# Nanobody substitutions against a plant dynein light chain

The target was a dynein light chain from flowering plants (Mesangiospermae), and the sequence used may cover just one domain. The site was a mostly helical surface mixing hydrophobic and charged residues.

Target sequence: MEEKDRRLARRPPLRRTRSASAPAPAIDELHLAAIAAGLNIRPRSADMAPAMQEKAFRFARRIVDSAGDRRPSPTQIALALKKEFDSSYGLAWHCVVGKSFGSFLTHSPGGFVYFSLDGLSLLLFKTEVRPVAAK

Starting nanobody (VHH): QVQLQESGGGLVQPGGSLRLSCAASGFTFSTYDMRWYRQAPGEEREFVAFIFRNGAIINYADSVKGRFTISRDNGKNTLYLQMNSLKPEDTAVYFCVAKLYGEPPSWGQGTQVTVSS

The two are predicted to dock like this:
Amino acid sequence: MEEKDRRLARRPPLRRTRSASAPAPAIDELHLAAIAAGLNIRPRSADMAPAMQEKAFRFARRIVDSAGDRRPSPTQIALALKKEFDSSYGLAWHCVVGKSFGSFLTHSPGGFVYFSLDGLSLLLFKTEVRPVAAK
Amino acid sequence: QVQLQESGGGLVQPGGSLRLSCAASGFTFSTYDMRWYRQAPGEEREFVAFIFRNGAIINYADSVKGRFTISRDNGKNTLYLQMNSLKPEDTAVYFCVAKLYGEPPSWGQGTQVTVSS
């Protein structure tokens, strides 16, 4: 009996009314799902604004398709995607790409997306960078 | 309109080095993937090197790996090919090629590289 965790998971959450201000999030989510479908991308999990997720999806598709007959390695994909997000949204982004992996991580709010593309899983997330003291 | 002008070709002895440049104008260089191709007399055009728009992905033909280095400077709208340890087989016209995803490629006019003693 996985006692207390299951009992807590079975409590109905206090149901926030669907935000009275949020018909736009539902429209943005439908738009994002259509974009992902058109790119043959399966969204898995996210804490990220829909426009940023769209950029991640479109850029990942471009990375894979632009290499022609030489499919890029998972490391090359990860570097390309991280580099684009560092440039667009500031440091520090991290990207993991592979066919199969487990992960557990802490990320900055709004800085996490996990999705699949062509049999690869892509995990893109942001952390806060603290400068190391210099001499 | 995409404009590409190669330079830096010339005559060099075997084992020597050359650096090719390709000046780009008339388009947003930083959104394009870039390639070098070459064509020897009587041969078809041959892939040499590829660099992704943000520089993160680089590929080479097997015949040039370890001797040639592709690079780009998006601030100067310029593509480079550093060619070291040149061999007579590297003699060709070298072309700069610009590719926007979903569009046909654009080709430069080429620069001659001749490797001969």

On the target, F59, I63, L79 and A80 offered nonpolar surface alongside R62, D65, S66 and Q76, while a loop supplied R70 and P72. Numbering is sequential along each chain and follows no antibody scheme.

All structures and binding outcomes here were computed, not measured. A script chose the substitutions, and each mutant was built on and compared with the baseline, the best design up to that point.

## F50->D

Replacing F50 in the binder's CDR2 with aspartate was predicted to be deleterious. The phenylalanine had rested against target S66, whereas the mutant could not be placed reliably on the target. A short, charged side chain probably made a poor substitute for the ring's packing surface. F50 was retained.

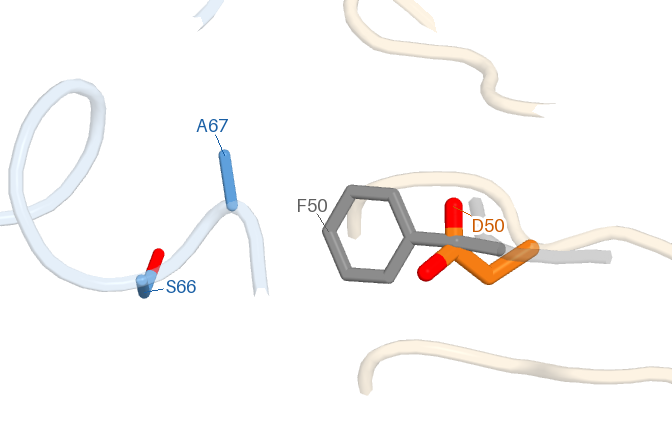
F50->D beside target S66 and A67, with the old side chain in gray, the new one in orange and target residues in blue. These views use one predicted model apiece and draw its polar contacts as dashes; a bond that most other predictions lack is treated as absent in the text.

## Y32->N

The CDR1 substitution Y32->N was expected to hurt binding and was dropped. Y32 had only grazed target R62, yet the mutant had no dependable binding geometry. So slight a contact does not explain the result, although the ring may have helped shape the loop.

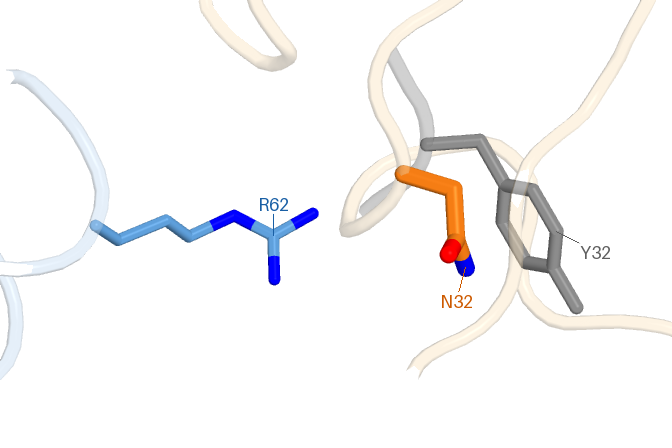
Y32->N shown with target R62.

## F52->S

Predicted affinity was lower with serine at CDR2 position 52, so the baseline stood. F52 had lain at the heart of the site, against target F59, R62, I63, S66 and A80, and the mutant's placement was uncertain. Serine was presumably too small and polar to cover this largely hydrophobic patch.

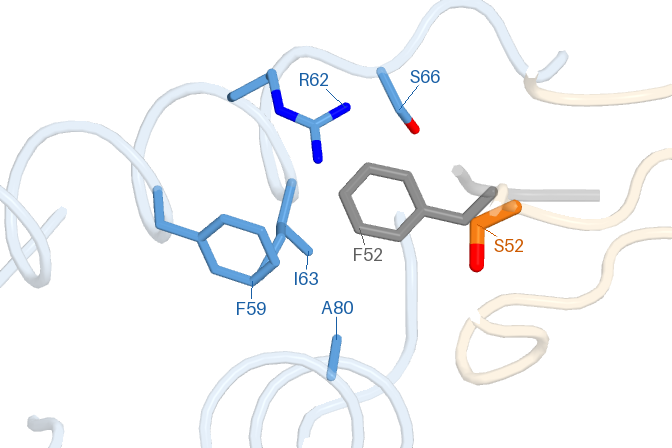
F52->S among target F59, R62, I63, S66 and A80.

## T31->R

T31->R, in CDR1, was computed to be favorable, and this mutant became the baseline. Threonine and arginine both made a backbone hydrogen bond to target R62, so the direct contact does not account for the gain.

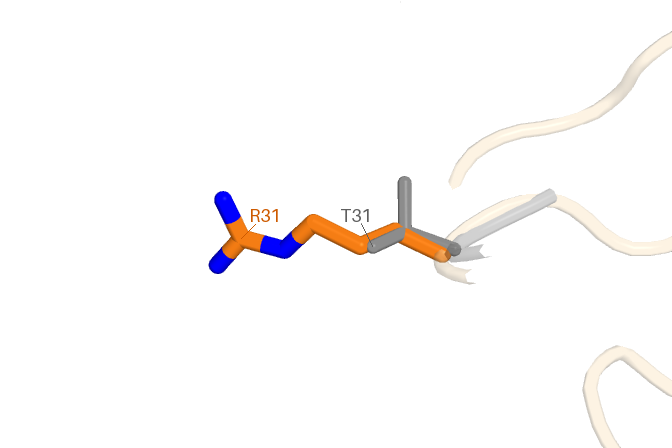
T31->R, with no target residue near enough to be drawn.

## D33->N

With asparagine replacing D33 in CDR1, the nanobody was less likely to bind, by the model. D33 had formed a salt bridge with target R62 in the starting design, and in the current baseline it hydrogen-bonded to target S66. The mutant gave no trustworthy complex. Because asparagine is nearly the same size, the negative charge or the carboxylate's strength as an acceptor probably mattered. D33 stayed.

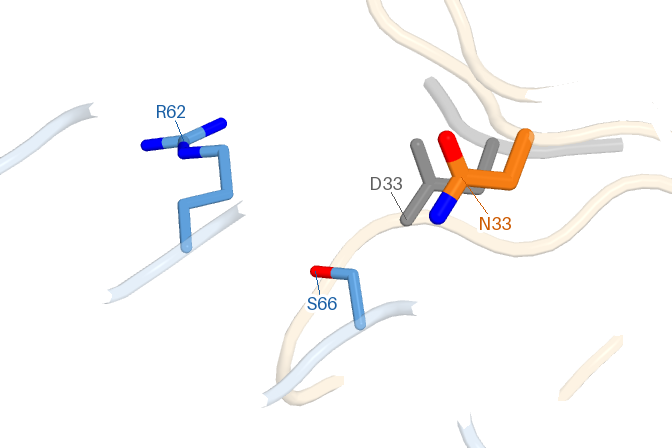
D33->N near target R62 and S66.

## F50->V

Valine at CDR2 position 50 was predicted to be strongly deleterious and was not adopted. The baseline's ring lay against target S66, but the mutant's contacts could not be established. With both aspartate and valine faring worse, the position seemed to need the reach or flat face of phenylalanine, beyond hydrophobicity alone.

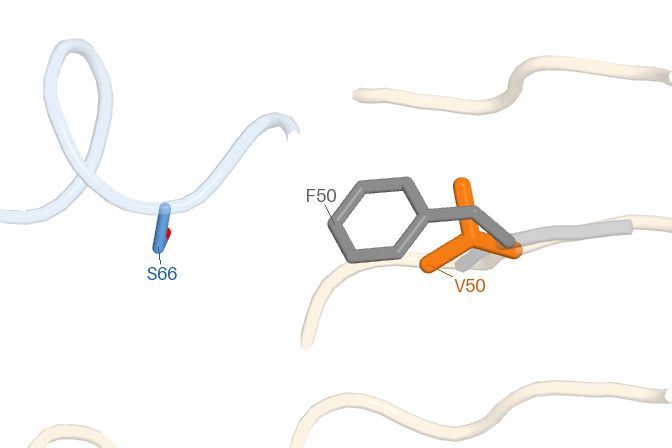
F50->V next to target S66.

## R53->E

Predicted affinity was much higher after R53->E in CDR2, and the substitution joined R31 in the baseline. R53 had packed against target F59 and R62, bringing its positive charge close to that of R62. Glutamate kept the contact with F59 and formed a salt bridge with R62. Turning a repulsion into an attraction is the likely source of the gain.

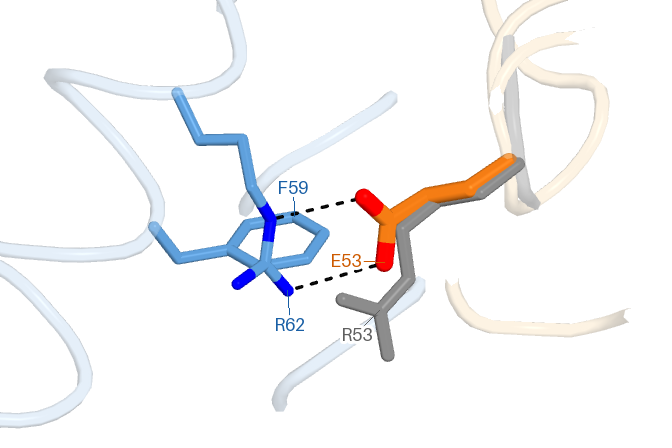
R53->E with target F59 and R62.

## M34->F

M34->F, in CDR1, was predicted to be neutral, and the baseline kept methionine. Neither residue made a lasting contact with the target. This position usually points into the nanobody's core, where one hydrophobic side chain may have served about as well as the other.

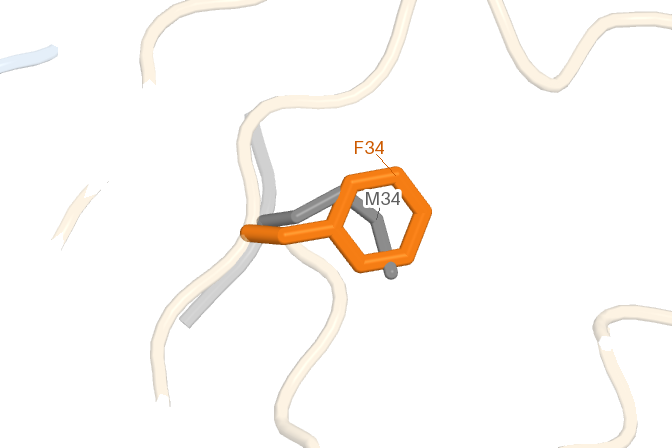
M34->F, with no target residue within drawing range.

## Y101->N

Changing Y101 in CDR3 to asparagine was computed to be unfavorable, so tyrosine remained. It had lain against target R62 and D65 and hydrogen-bonded to D65, whereas asparagine merely brushed R62. Elsewhere, binder D33 lost its hydrogen bond to target S66, and binder K65 came near the similarly charged target R70. The shorter side chain apparently could not span the gap to the helix.

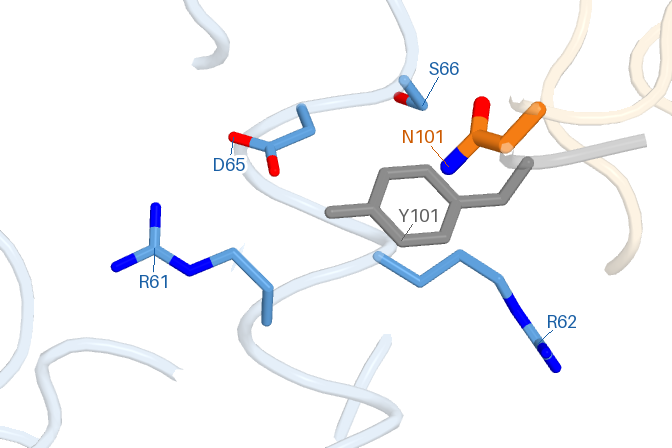
Y101->N alongside target R61, R62, D65 and S66.

## F52->L

Leucine at CDR2 position 52 was expected to hurt binding badly and was discarded. In this baseline F52 contacted target F59, I63, S66 and A80, while the mutant found no convincing fit. Leucine is hydrophobic, but its smaller, branched shape probably could not fill the space occupied by the ring.

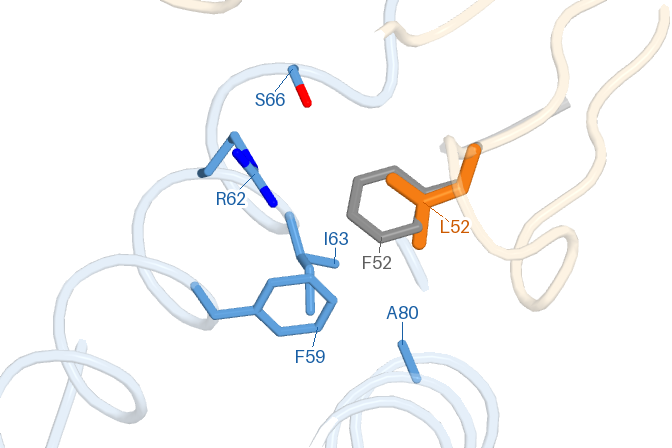
F52->L amid target F59, R62, I63, S66 and A80.

## F52->K

The F52->K mutant was far less likely to bind, by the model, leaving the baseline unchanged. Packing against target F59, I63, S66 and A80 gave way to an unresolved arrangement. Lysine would have brought a charge into a mostly nonpolar patch near target R62, which was plausibly costly.

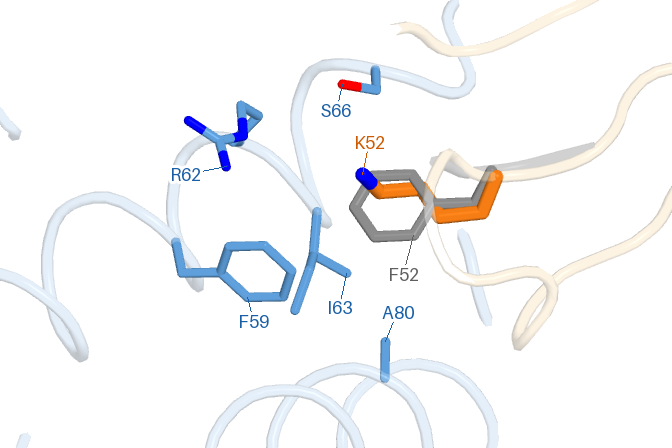
F52->K laid onto the earlier design's pose, with target F59, R62, I63, S66 and A80.

## F52->Y

Predicted affinity was far lower with tyrosine at position 52, and phenylalanine was again kept. Tyrosine preserved the ring that had met target F59, I63, S66 and A80, yet no reliable complex emerged. Its hydroxyl may have lacked room or a hydrogen-bonding partner. Together with serine, leucine and lysine, this suggested a patch selective for both shape and nonpolar character.

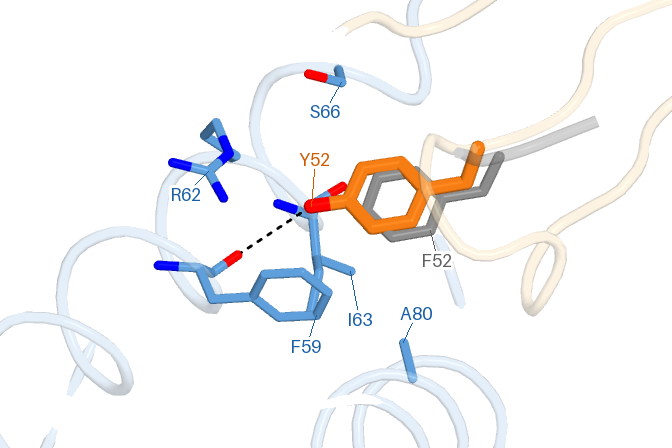
F52->Y surrounded by target F59, R62, I63, S66 and A80.

## R35->P

R35->P, at the end of CDR1, was computed to be highly unfavorable and was not carried forward. Arginine had hydrogen-bonded to the backbone of target S66, and the mutant's position on the target was unclear. Proline cannot donate that bond and may also have distorted the nanobody's strand, two effects this mutant could not separate.

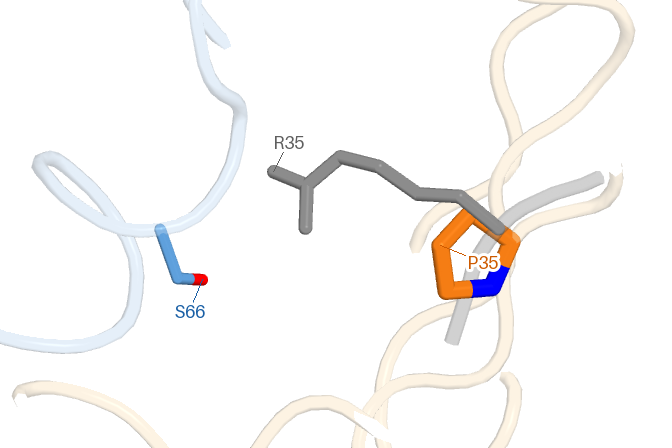
R35->P shown with target S66.

## I57->N

Asparagine in place of I57 in CDR2 was predicted to be severely deleterious, so isoleucine stayed. It had nestled against target P72, Q76 and A80, where the loop meets a helix. No well-defined complex was obtained for the mutant. A polar amide was probably ill suited to this spot, since it would shed water without replacing the hydrophobic packing.

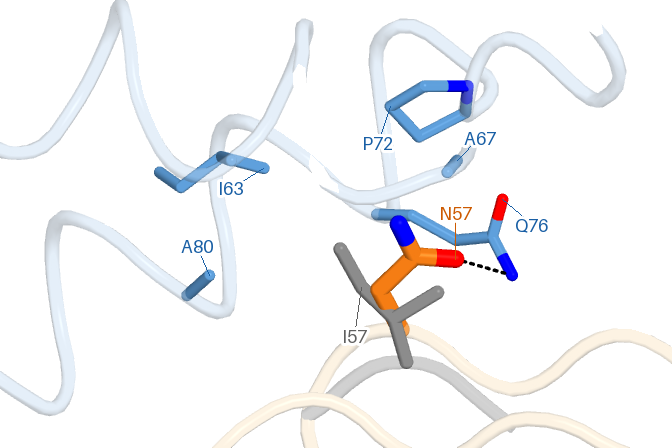
I57->N near target I63, A67, P72, Q76 and A80.

## D33->P

The CDR1 substitution D33->P was expected to hurt greatly, and the baseline held. Proline still touched target S66, but without aspartate's hydrogen bond. Binder Y101 also lost its packing against target R62 and D65 and its hydrogen bond to D65. The change thus appeared to reach CDR3, and, like D33->N, it pointed to a need for the carboxylate.

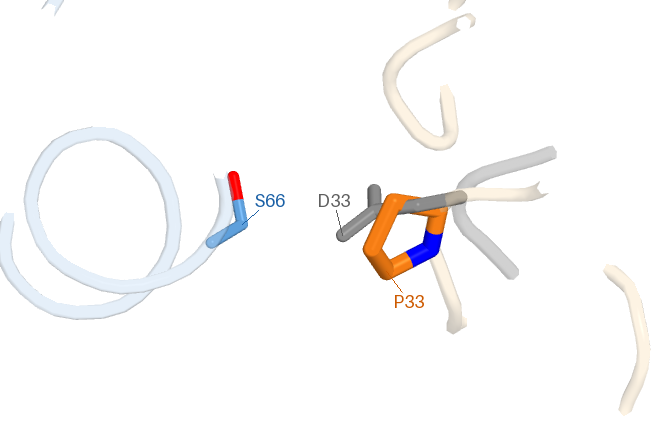
D33->P beside target S66.

## The final design: T31->R and R53->E

The best design carried T31->R and R53->E. Its predicted binding was far better than that of the starting nanobody, and its interface was modelled with moderate confidence.

Final sequence: QVQLQESGGGLVQPGGSLRLSCAASGFTFSRYDMRWYRQAPGEEREFVAFIFENGAIINYADSVKGRFTISRDNGKNTLYLQMNSLKPEDTAVYFCVAKLYGEPPSWGQGTQVTVSS

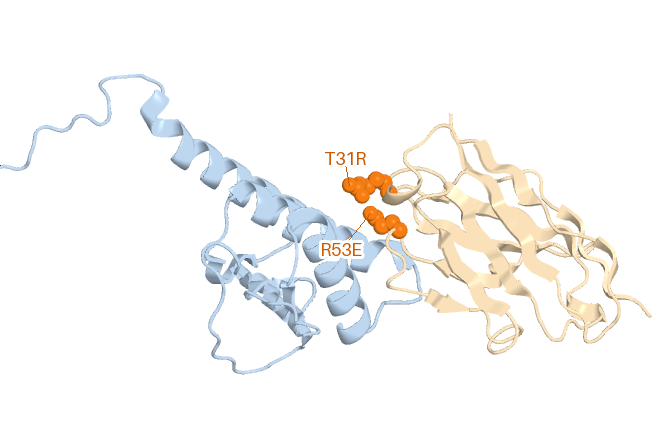
The whole final complex, with the target in pale blue, the binder in pale orange and the side chains from T31->R and R53->E as orange spheres.

## What this target wants from a binder

The predictions favored a hydrophobic center supplied by CDR2. Binder F52 covered target F59, I63, S66 and A80, binder F50 lay against target S66 and A67, and binder I57 met target P72, Q76 and A80. Position 52 appeared particularly exacting, as even leucine and tyrosine were strongly disfavored.

Around that center, they favored an acidic residue at binder position 53 to pair with target R62, the change with the largest predicted benefit. They also preferred the binder's aspartate at 33 and arginine at 35, both hydrogen-bonding to target S66, and its tyrosine at 101, reaching target R62 and D65. Arginine at 31 was favored over threonine for unclear reasons. In the final complex it sat near the positive target residues K55 and R62, so charge matching alone did not explain every preference.

The changes to avoid, by these predictions, were shrinking the binder's rings at 32, 50, 52 and 101, putting polar or charged groups at 50, 52 or 57, removing the charge at 33, restoring arginine at 53, and introducing proline at 33 or 35.